# Changing a nanobody against the ribonuclease P protein component

The target is the ribonuclease P protein component from Bacteroidota.

Target sequence: MGLSFPKKEKLKSKKLIDQLFVEGKSVSNYPIKLIYLKTELPFDVPVQAGFTVPKKNFKSAVKRNRIKRLMRESYRLNKALVFNNSKGSFAFLFLYLGKEMPDYSLVEKNLKAALHKFKKKIEDE

Starting nanobody, numbered sequentially along the chain: QVQLQESGGGLVQPGGSLRLSCAASGFNFEYEDMYWVRQAPEKGLEWVSTIHSFIDKTYYKESVKGRFTVSRDNAKNTLYLQMNSLKPEDAAQYYCATDLDVRNLENSGYRGQGTQVTVSS

Here is the predicted structure of the unmutated complex.
Amino acid sequence: MGLSFPKKEKLKSKKLIDQLFVEGKSVSNYPIKLIYLKTELPFDVPVQAGFTVPKKNFKSAVKRNRIKRLMRESYRLNKALVFNNSKGSFAFLFLYLGKEMPDYSLVEKNLKAALHKFKKKIEDE
Amino acid sequence: QVQLQESGGGLVQPGGSLRLSCAASGFNFEYEDMYWVRQAPEKGLEWVSTIHSFIDKTYYKESVKGRFTVSRDNAKNTLYLQMNSLKPEDAAQYYCATDLDVRNLENSGYRGQGTQVTVSS
Repeated sequence: MGLSFPKKEKLKSKKLIDQLFVEGKSVSNYPIKLIYLKTELPFDVPVQAGFTVPKKNFKSAVKRNRIKRLMRESYRLNKALVFNNSKGSFAFLFLYLGKEMPDYSLVEKNLKAALHKFKKKIEDE
Repeated sequence: QVQLQESGGGLVQPGGSLRLSCAASGFNFEYEDMYWVRQAPEKGLEWVSTIHSFIDKTYYKESVKGRFTVSRDNAKNTLYLQMNSLKPEDAAQYYCATDLDVRNLENSGYRGQGTQVTVSS
């Protein structure tokens, strides 16, 4: 399994992101929340993923970008957990819910746990 | 156990206003997205509004956009719906909800008992 995170796997469509917020389902493992939506994607990939940090918790763009990088790196290294699913293609949006700056270990542990919860939820459908 | 209690419904004339409240307990309210849905006697459940837990964004059914405002107070575990310029078409039992699949309202989420909104002259 490749560990890259190429452009075709990045969620950038405003339409899809808005759709995620209106129709998406979620799983959480505090401080990580994953909003997901089963949908057709513009490329032949199983998942497009995006990452966000609420401005109300972190006013500094530098801090928000640092948290986003931690989430992206964690996802990149663990995406195999969800890339071989048999349930179709998904748009993902990861949110950092914490109010304090995390280290990588905290992000990775909880983002991985959120991915396992996603797998269980879609397999139960 | 998720518990949701809606209140604030009543009878109002067309053009009037009502403010609904939803008291939440049994879950961590501040981490959960919250929804308003409604049901008229001749219609199924209908999504009305979404407010997200950590993104400062709200979403509305097109027919209520500009007239309804959803808000939340995380300190009080309370969700609100301000309804202005009410129309007869808005008459329904209104429910707050969490863990909702907007694509499958009938078979998803947790919702309270509802509060009745009646609009008549």

Every structure here is computed, and every verdict on binding is a prediction from the modeled interface, not a measurement.

## Step 1: Y59F

Scoring Y59F suggests essentially unchanged binding to the target. The binder's Tyr59, in CDR2, lies against target Phe21 and Val22, and phenylalanine does the same, so the hydroxyl seems dispensable. Elsewhere, binder Asp101 gains a salt bridge to target Lys25, while binder Ser53 loses a hydrogen bond to target Lys33. We keep the starting design.

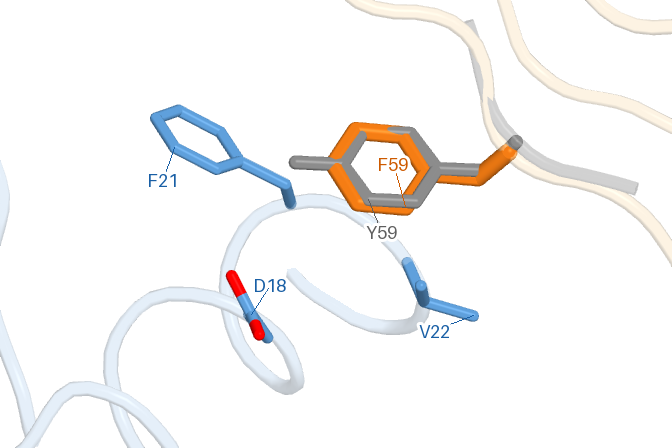
Y59F, with the old side chain gray, the new one orange, and target Asp18, Phe21 and Val22 blue. Throughout, dashed lines are the polar contacts of just the one model drawn; a bond that most other predictions lack is treated as absent in the text.

## Step 2: E32W

In the E32W variant, the binder's predicted hold on the target is stronger. Glu32 in CDR1 only grazes target Lys33, and the tryptophan finds no lasting partner on the target. Binder Tyr31 even loses its backbone hydrogen bond to that lysine, so the contacts don't explain the gain. E32W is carried forward.

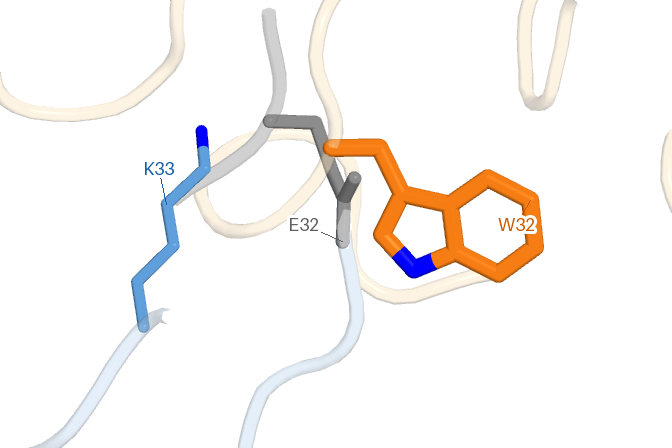
E32W beside target Lys33.

## Step 3: Y31R/H52Y/R103Q

After Y31R/H52Y/R103Q, the binder is expected to hold on far more loosely than the best design so far. Before the changes, Tyr31 in CDR1 rests on target Tyr30, and His52 in CDR2 both leans on target Phe21 and hydrogen-bonds to its backbone. Arg103 in CDR3 engages target Glu23, Leu37 and Lys38. With all three loops altered, the variant cannot be placed reliably, and no single change can be blamed.

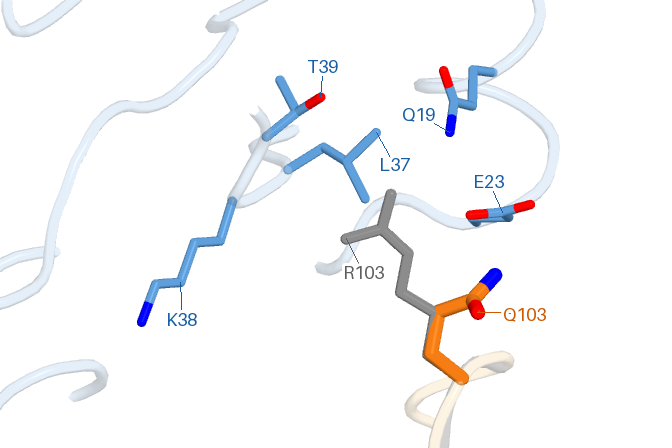
R103Q near target Glu23, Leu37 and Lys38, with the variant laid onto the earlier design's pose.

## Step 4: I55V

According to the prediction, the I55V variant binds worse than the best design so far. Ile55 in CDR2 sits against the hydrophobic target residues Phe21 and Leu95. Valine, one carbon smaller, only brushes target Pro54 and Leu95, and is probably too short to cover the patch. Binder Lys57 now meets Phe21, but we stay with isoleucine.

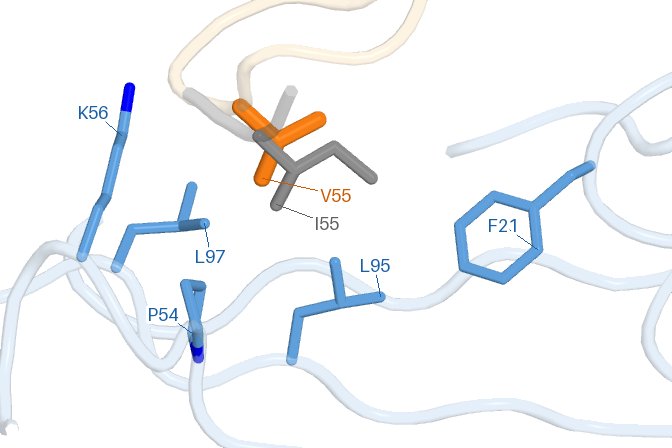
I55V among target Phe21, Pro54, Leu95 and Leu97.

## Step 5: R103G

Scoring R103G suggests much poorer binding. Binder Arg103 forms a salt bridge with target Glu23, lies along Glu23 and Leu37, and hydrogen-bonds to the backbone of target Lys38. Glycine has no side chain for any of this and may also loosen CDR3. No dependable bound arrangement emerges, which points to the arginine as an anchor.

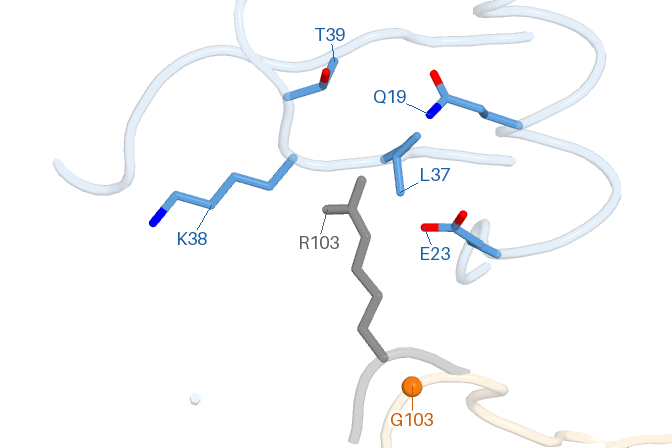
R103G with target Glu23, Leu37 and Lys38.

## Step 6: D99Y

In the D99Y variant, the modeled hold on the target is far weaker. Asp99 in CDR3 pairs its negative charge with target Lys121. Tyrosine is neutral and much larger, so either the lost salt bridge or the added bulk could be responsible. The variant's placement is too uncertain to tell which.

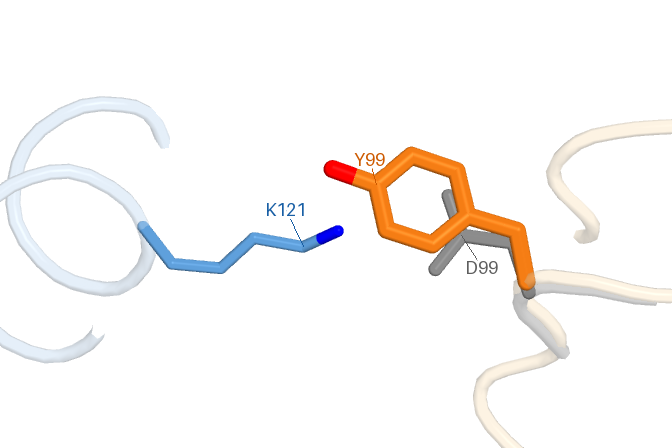
D99Y near target Lys121, with the variant laid onto the earlier design's pose.

## Step 7: H52L/K57V/V102K

After H52L/K57V/V102K, the binder is predicted to hold on much more loosely than the best design so far. Leucine cannot supply the hydrogen bond from binder His52 to the backbone of target Phe21. Lys57 in CDR2 has no consistent contact to lose, while Val102 in CDR3 rests against target Glu23. A lysine beside that acid looks attractive, but without a trustworthy complex we cannot say whether they pair, and the three effects remain entangled.

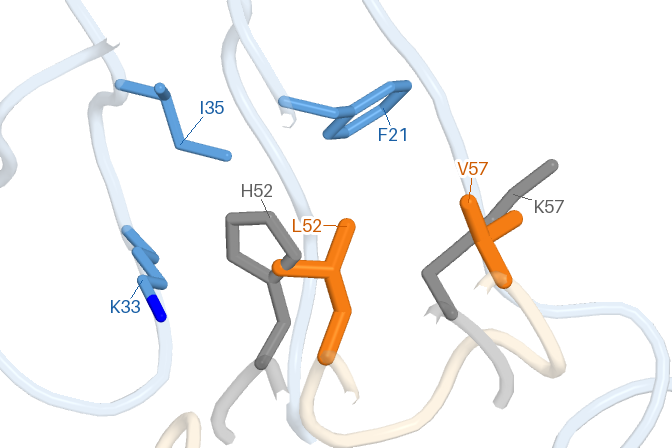
H52L and K57V with target Phe21, Lys33 and Ile35.

## Step 8: V102M

The prediction has V102M binding worse than the best design so far. Methionine lies against target Glu23 just as binder Val102 does, and binder Lys57 picks up a contact with target Phe21. The contacts don't account for the loss, though a longer, more flexible side chain may cost more to hold in place. Valine stays.

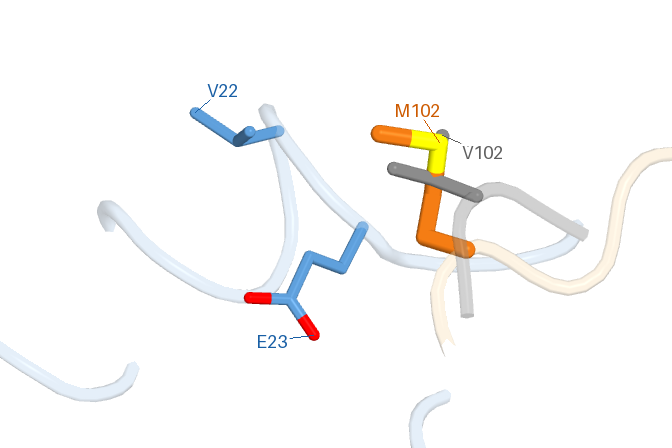
V102M beside target Val22 and Glu23.

## Step 9: F54G

Scoring F54G suggests much better binding. Phe54 in CDR2 presses on target Tyr30 and Leu97, whereas glycine only skims target Lys56 and Leu97. Binder Lys57 also settles onto target Phe21, but it does that in the I55V and V102M variants too, so this is unlikely to be the whole story. Perhaps removing the ring relieves crowding, or glycine lets the loop adopt a more comfortable turn. F54G joins E32W in the best design so far.

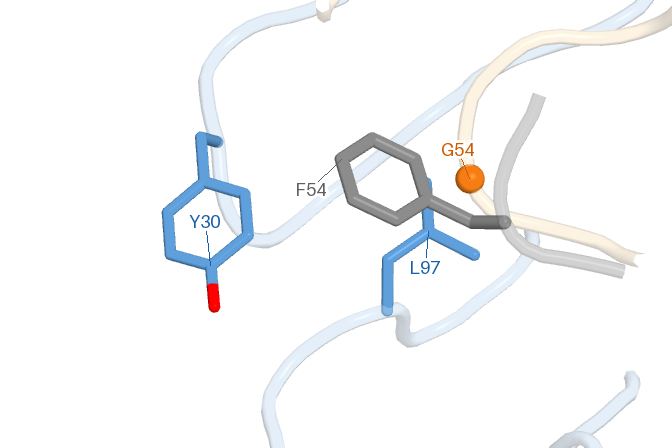
F54G with target Tyr30 and Leu97.

## Step 10: D33W/I55M/Y59W

In the D33W/I55M/Y59W variant, the computed hold is far weaker. Asp33 in CDR1 makes a salt bridge to target Lys33 and a hydrogen bond to target Ser26, a polar setting that seems ill suited to tryptophan. The other two changes reshape the binder's cover over target Phe21, Val22 and Leu95. The model reaches no convincing complex, and any of the three could contribute.

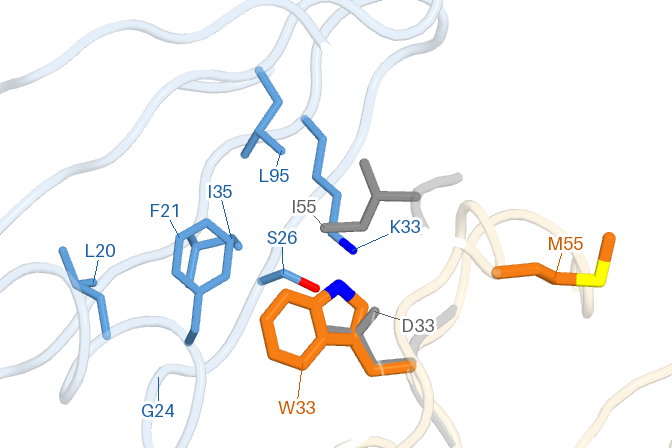
D33W and I55M near target Phe21, Ser26, Lys33 and Leu95, with the variant laid onto the earlier design's pose.

## Step 11: K57L

After K57L, the binder is expected to hold on about as tightly as the best design so far. Binder Lys57 lies on target Phe21, presumably through its hydrocarbon stem, and leucine keeps that contact. The charge appears to matter little here, and the change is not adopted at this step.

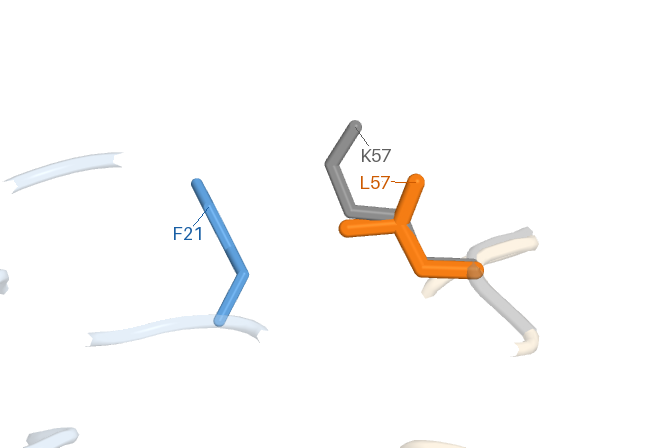
K57L beside target Phe21.

## Step 12: D33Y

According to the prediction, D33Y binds far worse than the best design so far. This time binder Asp33 changes alone, and again the binder has no well-defined seat on the target. The likely reading is that target Ser26 and Lys33 favor a compact carboxylate, which a large neutral ring cannot mimic.

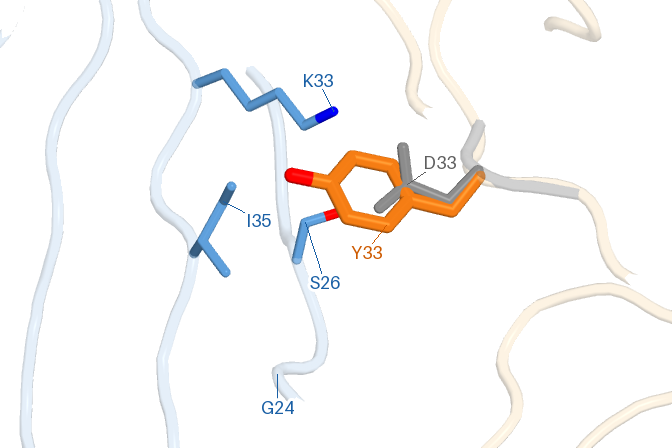
D33Y near target Ser26 and Lys33, with the variant laid onto the earlier design's pose.

## Step 13: G54V

Scoring G54V suggests much poorer binding. Where binder Gly54 hardly meets the target, valine sits against target Pro54 and Leu97. Binder Ile55 also reaches Pro54, and binder Glu30 and Asp101 gain salt bridges to target Lys99 and Lys25, respectively.

However, three established links go: binder Asp33's hydrogen bond to target Ser26, binder Ser53's backbone hydrogen bond to target Lys33, and binder Asp99's salt bridge to target Lys121. Since both valine and phenylalanine fare far worse than glycine, a bulky side chain here probably disturbs how the binder seats itself. Glycine stays.

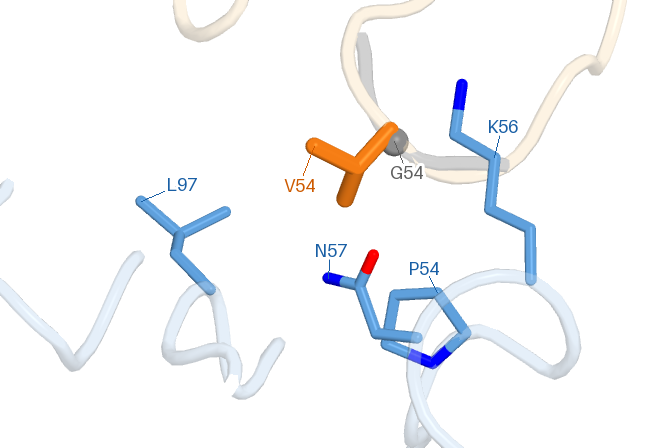
G54V with target Pro54, Lys56 and Leu97, with the old binder laid onto the new pose.

## Step 14: S53Y

In the S53Y variant, the predicted hold is weaker. Ser53 in CDR2 hydrogen-bonds to target Lys33 through both its backbone and its side chain. Tyrosine keeps the backbone bond but trades the other for packing against target Lys33 and Leu97, while binder Lys57 leaves target Phe21. A short, well-placed hydroxyl seems worth more than the extra surface.

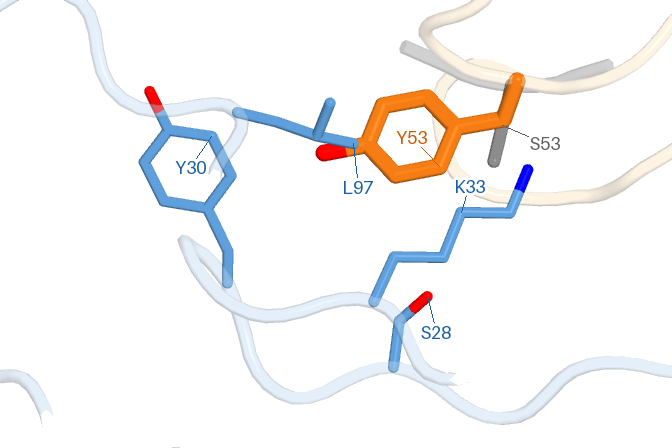
S53Y among target Ser28, Tyr30, Lys33 and Leu97.

## Step 15: R103K

After R103K, the modeled binder holds on far more loosely than the best design so far. Lysine preserves the salt bridge and packing with target Glu23, but loses target Leu37 and the hydrogen bond to the Lys38 backbone. A new contact between binder Ile55 and target Pro54 does not compensate. Charge alone appears insufficient: arginine's longer reach and broad guanidinium group probably let it serve several partners at once.

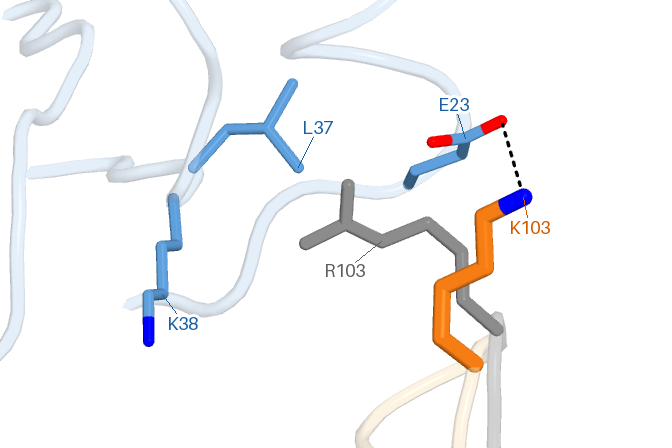
R103K with target Glu23, Leu37 and Lys38.

## Step 16: S53N/D99E/R103Y

The prediction has S53N/D99E/R103Y binding far worse than the best design so far. The changes replace binder Ser53, bonded to target Lys33; binder Asp99, now bridging target Lys25 and Lys121; and the arginine that engages target Glu23. The resulting complex is too uncertain to read. Losing Arg103 could be enough, given the glycine and lysine results, so we learn little about the two milder changes.

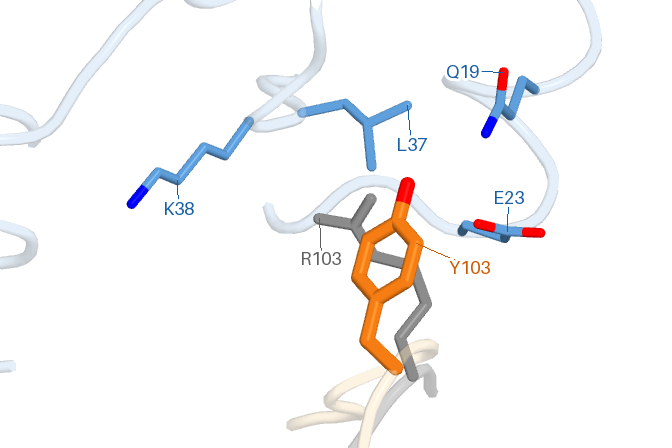
R103Y near target Glu23, Leu37 and Lys38, with the variant laid onto the earlier design's pose.

## Step 17: K57L/Y59V/L105P

Scoring K57L/Y59V/L105P suggests better binding. Binder Leu57 keeps the contact with target Phe21, while binder Val59 retains target Val22 and gives up the tyrosine's contact with Phe21. Position 105 in CDR3 has no persistent target contact as either leucine or proline.

K57L alone makes little difference, so the gain presumably involves Y59V, L105P or an interplay among the changes. Proline might stiffen CDR3, but the contacts don't settle the matter. All three are carried forward.

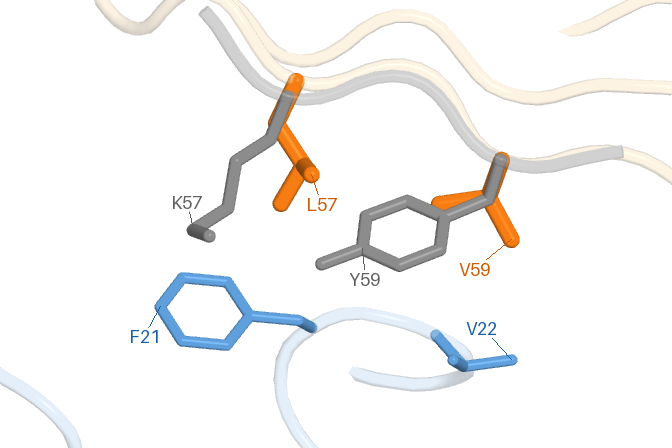
Y59V and K57L beside target Phe21 and Val22.

## The resulting design: E32W/F54G/K57L/Y59V/L105P

This is the best design overall. It is predicted to bind far better than the starting nanobody, and its interface is modeled with confidence.

Final sequence: QVQLQESGGGLVQPGGSLRLSCAASGFNFEYWDMYWVRQAPEKGLEWVSTIHSGIDLTVYKESVKGRFTVSRDNAKNTLYLQMNSLKPEDAAQYYCATDLDVRNPENSGYRGQGTQVTVSS

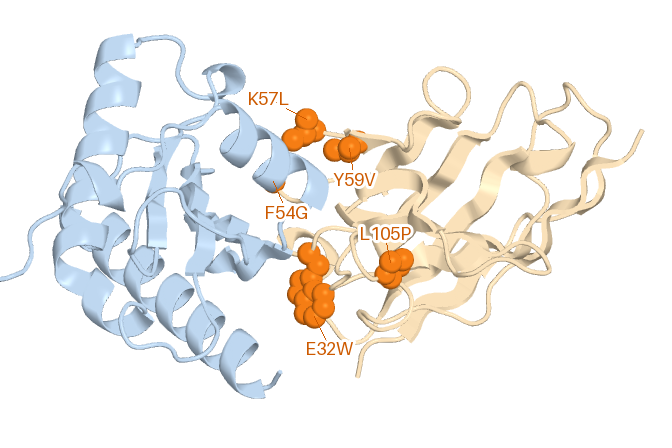
The whole final complex, with the target pale blue, the binder pale orange, and side chains that differ from the start as orange spheres.

## What this target wants from a binder

The predictions favor keeping the binder's charged anchors: Arg103 for target Glu23, Leu37 and the Lys38 backbone; Asp33 for target Ser26 and Lys33; and Asp99 for target Lys25 and Lys121. They also favor a small hydroxyl at binder position 53, facing target Lys33.

Over the target's hydrophobic Phe21, Val22 and Leu95, the favored binder places isoleucine at 55 and retains His52 with its hydrogen bond to the Phe21 backbone. Positions 57 and 59 look more forgiving, with leucine and valine in the best combination. Glycine is strongly favored at binder position 54, and valine is preferred to methionine at 102. Tryptophan at 32 helps predicted binding without steadily touching the target.

The predictions argue against aromatic rings at binder positions 33, 53 and 99, bulk at 54, shortening Ile55, and replacing Arg103, even with lysine. In these models, extra contacts do not make up for disturbing the polar anchors.